The target was L-2,4-diaminobutyric acid acetyltransferase from a Syntrophomonadaceae bacterium. Its binding site consisted mainly of β-strands, bordered by loops and a helical surface. Variants of a 64-residue helical minibinder were compared at this site. All structures and changes in binding came from a computational model that assessed predicted interfaces, and none was measured.

Target sequence: MTISKSSTGIRLRVPCVEDGAAIWELVKNTRVLDINSPYSYLMFARYFQNTCVAAEDAGKIVGFVSAFRSPAAAEVIFVWQVAVEEAYRRRGLGMAMLTHLLNSQACRGIRFLEITVTPSNQAASSLYRRLAKELGVRCEIYPCFPGWLFPGGKHEDEMMFRIGPLKEMSRKD

Starting binder sequence: MTKAEKRQEAIRSFERIYANVDPDLDDEDAFDEALFQLAPAVAAGGLSPEDSRATYQEIQDEYR

Predicted structure:
Amino acid sequence: MTISKSSTGIRLRVPCVEDGAAIWELVKNTRVLDINSPYSYLMFARYFQNTCVAAEDAGKIVGFVSAFRSPAAAEVIFVWQVAVEEAYRRRGLGMAMLTHLLNSQACRGIRFLEITVTPSNQAASSLYRRLAKELGVRCEIYPCFPGWLFPGGKHEDEMMFRIGPLKEMSRKD
Amino acid sequence: MTKAEKRQEAIRSFERIYANVDPDLDDEDAFDEALFQLAPAVAAGGLSPEDSRATYQEIQDEYR
């Protein structure tokens, strides 16, 4: 009897708190992202789940987006982290998760996506430039958190990538 | 230095950086790299966060 080995699809969904450990392991194993405490991933799953995305393949978390609608600017969603498991990179999963997020009900009324990128992280800057191109909108780049704001003063500058304005979702027809 | 002089100094710094960025980068990557390398000079030049963003916007509008 031959069992098919190729039929699993990647499912995009809202994370739950039970995903927290797997998400933390995913981020840790990227080696390129700042690792937050495991507690932070539980907090995102509990309080910000509707603006986060988990990518699942056959029960395994293979991608994650943490994001929240800015309490200071209701038309802005801030993306904190985008993580993709190494074996799943360069298949468009990062773009798929961000597109899924922007099309979600939780992003109704969003006009700008904001994220900070360190200069050494070219994969991230390439992703967000491509996102702006696919959306047909500007990608405004400027300093956001200079390195001297961080303890010890050794952290790279965090450069803002502000993508928008996105098209309004409400149309009369 | 005045706000206008600080902004002009930042723009001149951008021009020097952009002229010296890796020639093998395509135009968009070269431009972004120059924007990233400018950040320390803007910080050292004492522009406020608001003025730094305005200067970056001016560069992006002018040089696209």

In the starting design, binder helix 2 placed Phe36 against target Pro119, Met159 and Phe161, with Leu35 on target Ile141 and Ala39 on Met159. Binder Glu28 and Asp32 formed salt bridges with target Lys133 and Arg129, respectively. From helix 3, Tyr56 lay against target Tyr142, Pro143 and Met159, Gln60 hydrogen-bonded to the backbone of target Ile141, and Arg53 and Asp61 paired with target Glu140 and Arg138. Each candidate was made from and compared with the best design so far, termed the baseline.

The first candidate carried Ala43Tyr in helix 2, and its predicted strength of binding grew. Alanine had made no stable contact, whereas the tyrosine ring reached target Pro143 and Pro146. Aromatic rings stack well against proline, which may have helped in this background. The change was carried forward.

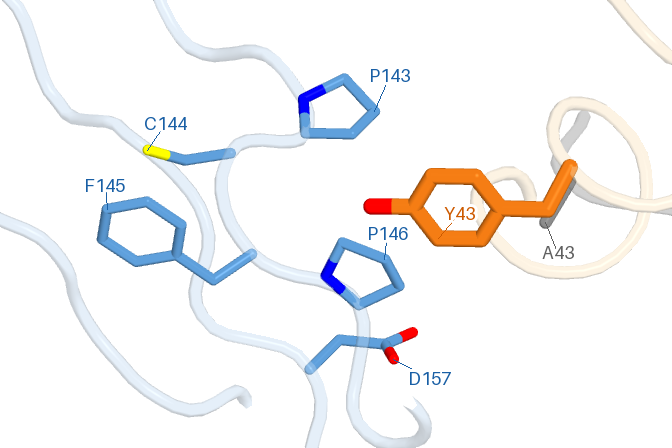
Ala43Tyr beside target Pro143, Phe145 and Pro146, with the old side chain in gray, the new one in orange and target residues in blue. In every panel, a dashed line is a polar contact in that particular model; the text goes by what most predictions agree on, which may be fewer bonds.

The modelled effect of Phe36Tyr, Arg53Asp and Tyr56Ile together was a large reduction in target engagement. The binder could not be placed reliably, so only the old contacts offered clues. Position 36 gained a hydroxyl in a nonpolar patch, position 53 became acidic opposite target Glu140, and position 56 lost the ring that had covered target Tyr142, Pro143 and Met159. Any of these could have contributed, and the baseline was kept.

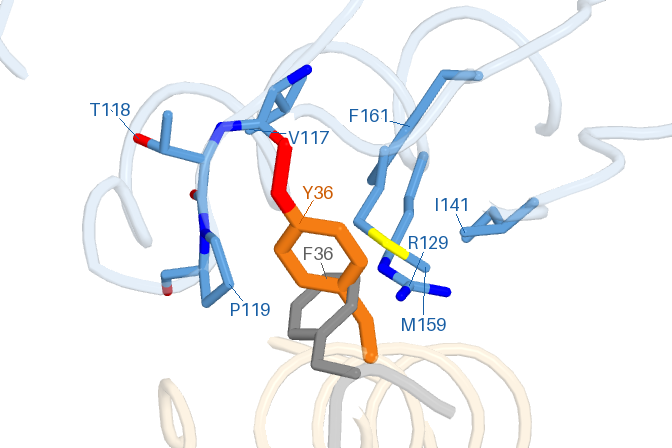
Phe36Tyr among target Pro119, Ile141, Met159 and Phe161.

The candidate combining Leu35Phe, Phe36Gly and Arg53Asp was predicted to be a far worse binder than the baseline and was set aside. Again, no dependable binding mode emerged. Glycine removed the side chain that had met target Pro119, Met159 and Phe161, and it also tends to destabilize helices. Added bulk beside target Ile141 and the reversed charge near target Glu140 were other possible causes.

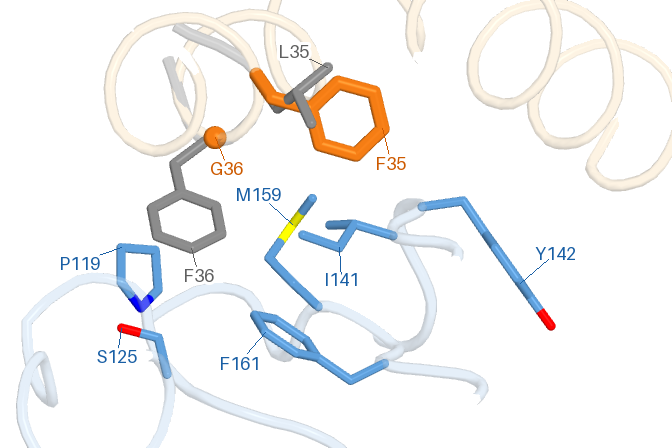
Phe36Gly and Leu35Phe, overlaid on the earlier design's pose, with target Pro119, Ile141, Met159 and Phe161.

In the Asp29Asn, Phe36Ile and Arg53Lys mutant, computed target binding was diminished. Asn29 made a hydrogen bond to target Arg129 in place of a salt bridge. Ile36 still touched target Pro119 and Phe161 but not Met159, and Lys53 stayed against target Tyr142 without pairing with Glu140. New contacts from binder Asp32 to target Ile141, and from Gln57 and Gln60 to target Glu140, apparently did not compensate. Each change was chemically modest, yet each gave up an interaction, and none was kept.

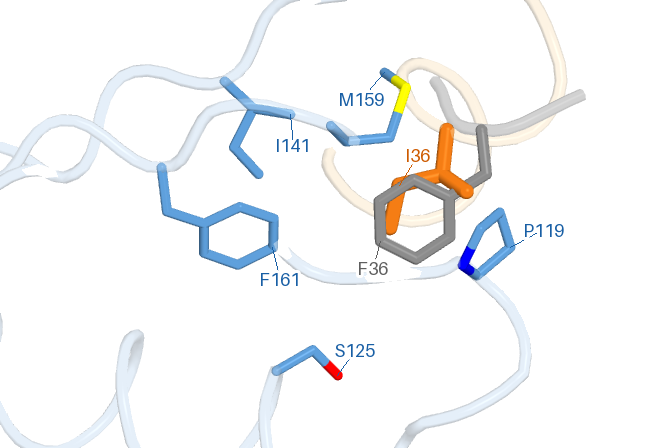
Phe36Ile with target Pro119, Met159 and Phe161.

For Gln57Arg in helix 3, the binding prediction was a gain. Glutamine had only grazed target Arg138 and Glu140. The longer arginine formed a salt bridge with Glu140 and lay along Arg138, while binder Tyr56 picked up contact with target Ile141. These interactions probably outweighed the repulsion between the neighbouring arginines. This candidate became the baseline.

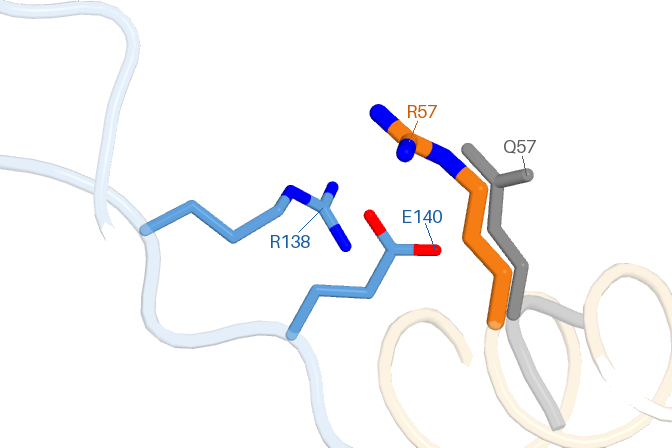
Gln57Arg alongside target Arg138 and Glu140.

For the Phe31Leu variant, the predicted strength of binding persisted. Neither side chain at this helix 2 position engaged the target steadily. A hydrogen bond from binder Asp29 to target Gln122 and the contact of Tyr56 with target Ile141 disappeared at no evident cost. The change was not adopted.

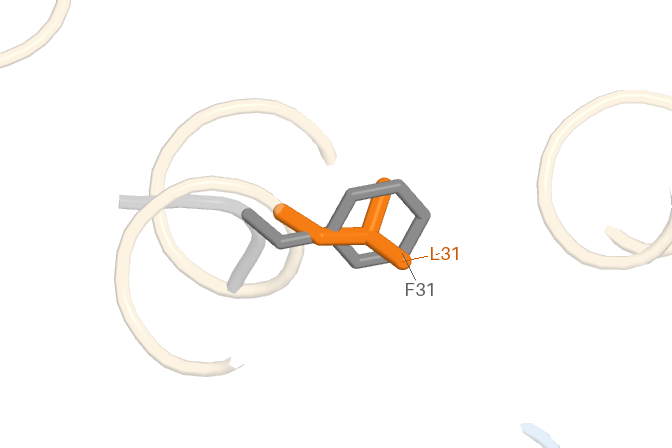
Phe31Leu, with no target residue near enough to be drawn.

With Asp32Val in helix 2, modelled target engagement improved relative to the baseline. Valine gave up the salt bridge to target Arg129 but still rested against that side chain, and it also reached target Ile141. Binder Glu28 regained its salt bridge with target Lys133, while Asp29 lost its hydrogen bond to target Gln122 and Tyr56 its contact with Ile141. A small nonpolar residue seemed to suit the space between the isoleucine and the arginine's aliphatic stem, perhaps because nearby binder acids could satisfy the charge. Val32 was retained.

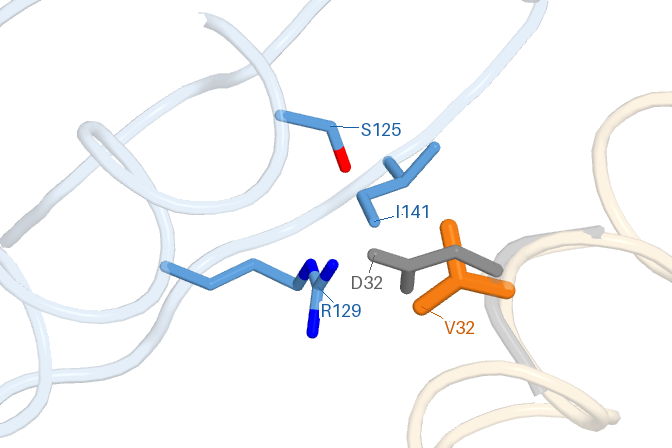
Asp32Val with target Ser125, Arg129 and Ile141.

The Glu28Asp candidate was predicted to be about as good a binder as the baseline. In helix 2, glutamate had leaned on target Arg129 and formed salt bridges with it and Lys133, whereas the shorter aspartate only brushed Arg129. Such ion pairs may contribute little when water competes for them. Glu28 stayed.

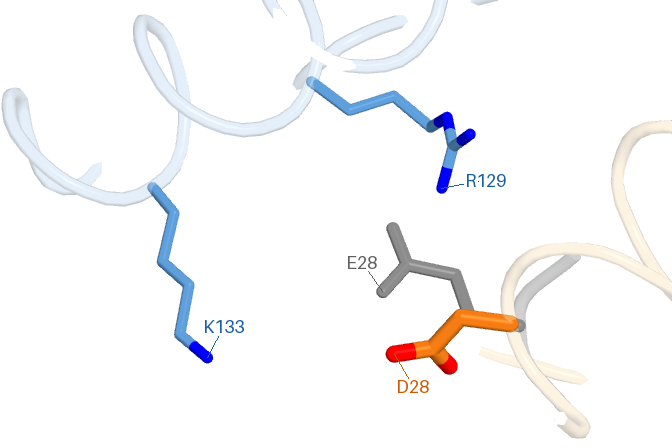
Glu28Asp near target Arg129 and Lys133.

In the Tyr43Ala mutant, computed target binding was preserved. The return to alanine removed the contacts with target Pro143 and Pro146, so the earlier advantage of tyrosine was not reproduced. The interface may have depended less on it once Arg57 and Val32 were present, although the contacts did not establish this. The baseline kept Tyr43.

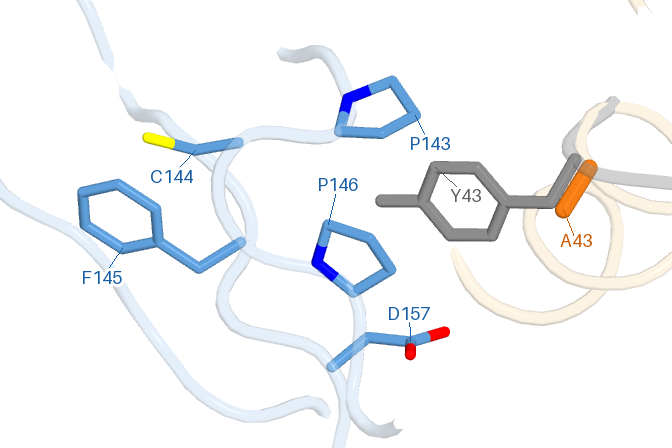
Tyr43Ala beside target Pro143, Phe145 and Pro146.

For Gln8Ala in helix 1, combined with Phe31Leu and Gly45Leu in helix 2, the binding prediction was a gain. None of these positions had a lasting target contact before or after. Elsewhere, binder Gln60 added a hydrogen bond to the backbone of target Cys139, and Leu35 lost contact with target Ile141. Alanine and leucine favor helices, so an indirect effect on the binder's shape was plausible, but no single change could be credited. All three entered the baseline.

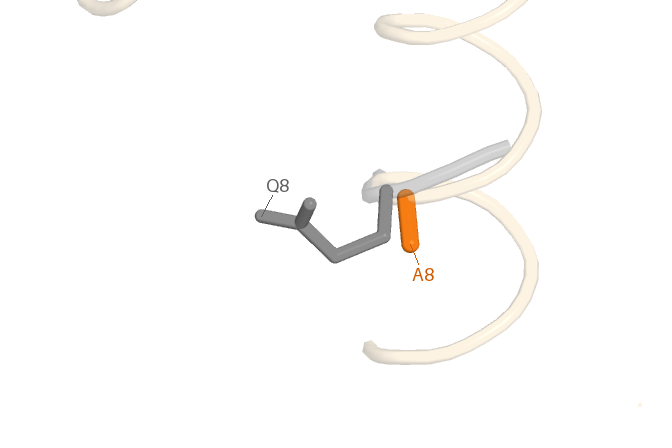
Gln8Ala, with no target residue within drawing range.

For the variant with Ser13Ala and Glu15Lys in helix 1 and Thr55Ile in helix 3, the expected strength of binding held about level. Neither the old nor the new residues engaged the target consistently, which fitted their tolerance of altered charge and polarity. The changes were not carried forward.

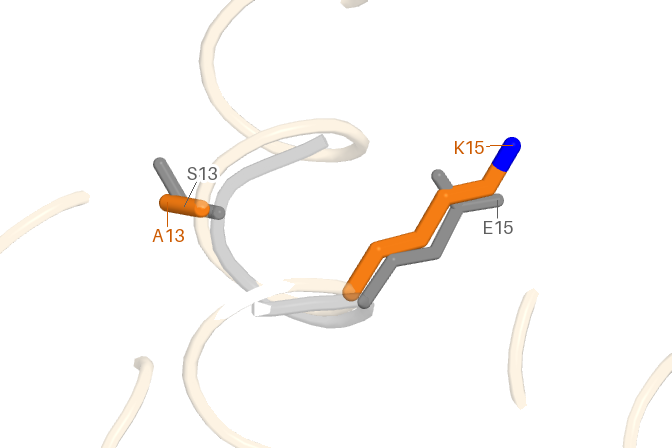
Ser13Ala and Glu15Lys, with no target residue close enough to appear.

Tyr43Phe left modelled target engagement comparable to the baseline. Phenylalanine maintained the contacts with target Pro143 and Pro146 and also touched target Asp157. The tyrosine hydroxyl therefore appeared dispensable, and the added contact brought no clear benefit. Tyrosine remained.

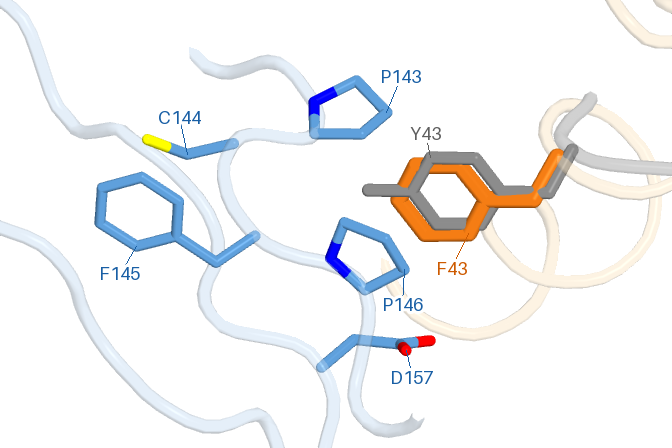
Tyr43Phe with target Pro143, Pro146 and Asp157.

The candidate carrying Asp29Trp, Pro40Tyr and Arg53Leu was predicted to bind far worse than the baseline and was dropped. No trustworthy arrangement of the complex was obtained. The changes removed the charges that had paired binder Asp29 with target Arg129 and binder Arg53 with target Glu140. They also put a large ring where Pro40 had only skimmed target Asp157. Lost charge pairing or crowding along helix 2 could have been responsible.

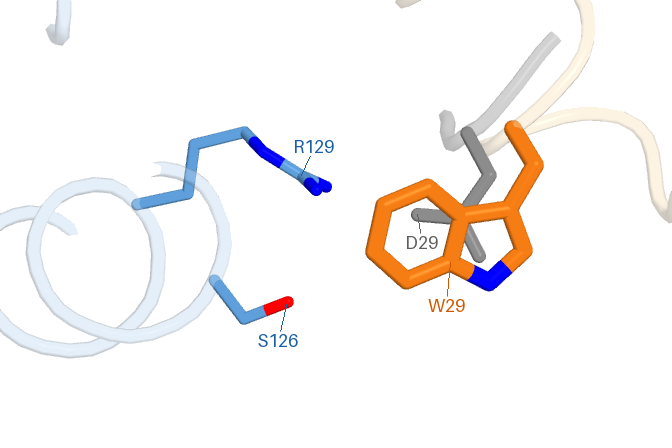
Asp29Trp, overlaid on the earlier design's pose, with target Ser126 and Arg129.

When Glu28Asp was tried again on the newer baseline, computed target binding was preserved. This time aspartate held the salt bridge with target Lys133 and lost the interactions with target Arg129. Together with the earlier result, this suggested that the full reach of glutamate was unnecessary. The baseline was unchanged.

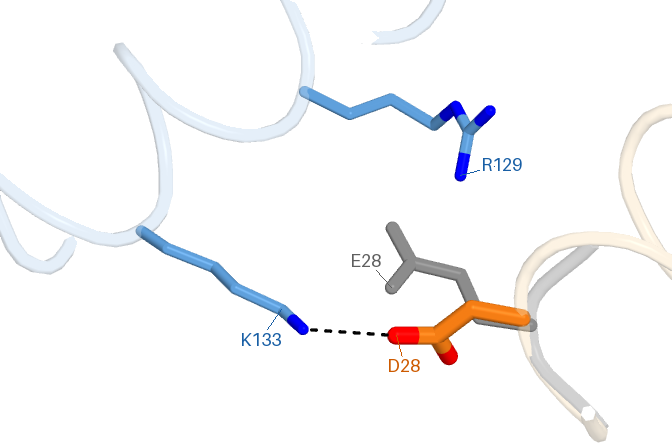
Glu28Asp with target Arg129 and Lys133.

For Tyr56Leu in helix 3, the binding prediction was a loss. Tyrosine had spanned target Ile141, Tyr142, Pro143 and Met159, whereas leucine reached only Tyr142 and Pro143. Binder Leu35 recovered its contact with Ile141 without making up the difference. Because this change was made alone, it suggested that the broad aromatic ring covered the strand surface better than a smaller aliphatic group. Tyr56 was kept.

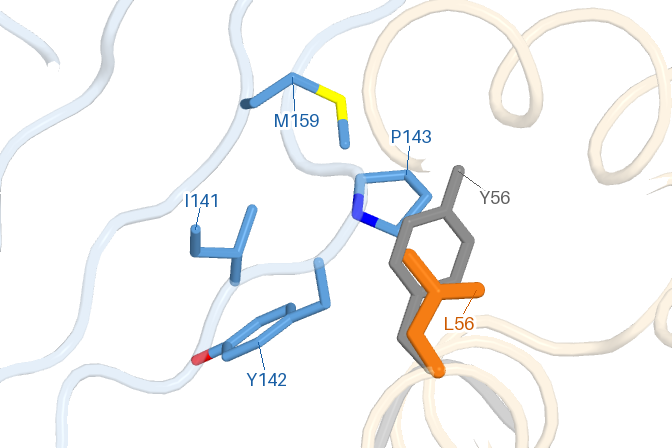
Tyr56Leu against target Ile141, Tyr142, Pro143 and Met159.

For the Asp61Trp variant, the predicted strength of binding stayed about the same. Near the end of helix 3, the salt bridge to target Arg138 was lost, and tryptophan found no steady partner. The close approach of like charges between binder Arg57 and target Arg138 also disappeared, possibly offsetting that loss. The baseline retained Asp61.

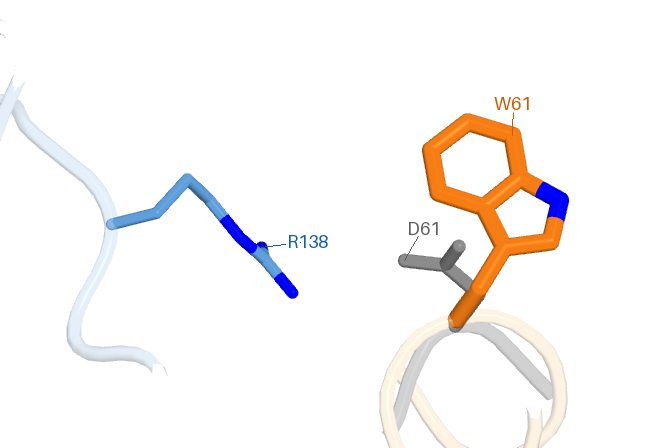
Asp61Trp near target Arg138.

With Glu62Arg, modelled target engagement was comparable to the baseline. Neither residue at this helix 3 position made a persistent target contact, which probably explained why reversing the charge mattered little. The change was not adopted.

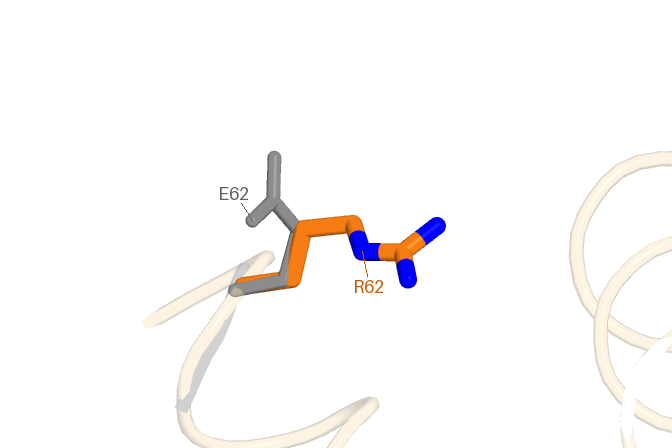
Glu62Arg, with no target residue near enough to be shown.

The best design overall carried Gln8Ala, Phe31Leu, Asp32Val, Ala43Tyr, Gly45Leu and Gln57Arg. It was predicted to bind far better than the starting design, and its interface was modelled with confidence.

Final binder sequence: MTKAEKRAEAIRSFERIYANVDPDLDDEDALVEALFQLAPAVYALGLSPEDSRATYREIQDEYR

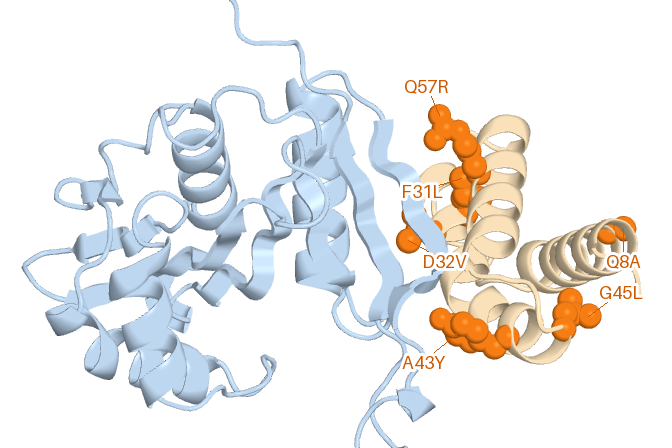
The whole final complex, with the target in pale blue, the binder in pale orange and side chains that differ from the start as orange spheres.

Taken together, the predictions favored a binder with a nonpolar centre and complementary charges around it. At the centre, binder Phe36 met target Pro119, Met159 and Phe161, with Ala39 beside Met159, and the ring of Tyr56 covered target Ile141 to Pro143 and Met159. Valine was preferred to aspartate at binder position 32, between target Arg129 and Ile141. Around this centre, the long basic side chains of binder Arg53 and Arg57 paired with target Glu140, acidic Asp29 paired with target Arg129, and the Gln60 amide hydrogen-bonded to the backbone of target Cys139 and Ile141. An aromatic residue at binder position 43 helped early but was later dispensable, the salt bridges from positions 28 and 61 tolerated change, and one group of changes away from the interface was beneficial.

The predictions argued against replacing Tyr56 with a smaller aliphatic residue. They also disfavored every combination that altered Asp29, Phe36 or Arg53, although these residues were never changed alone and their separate contributions remained uncertain.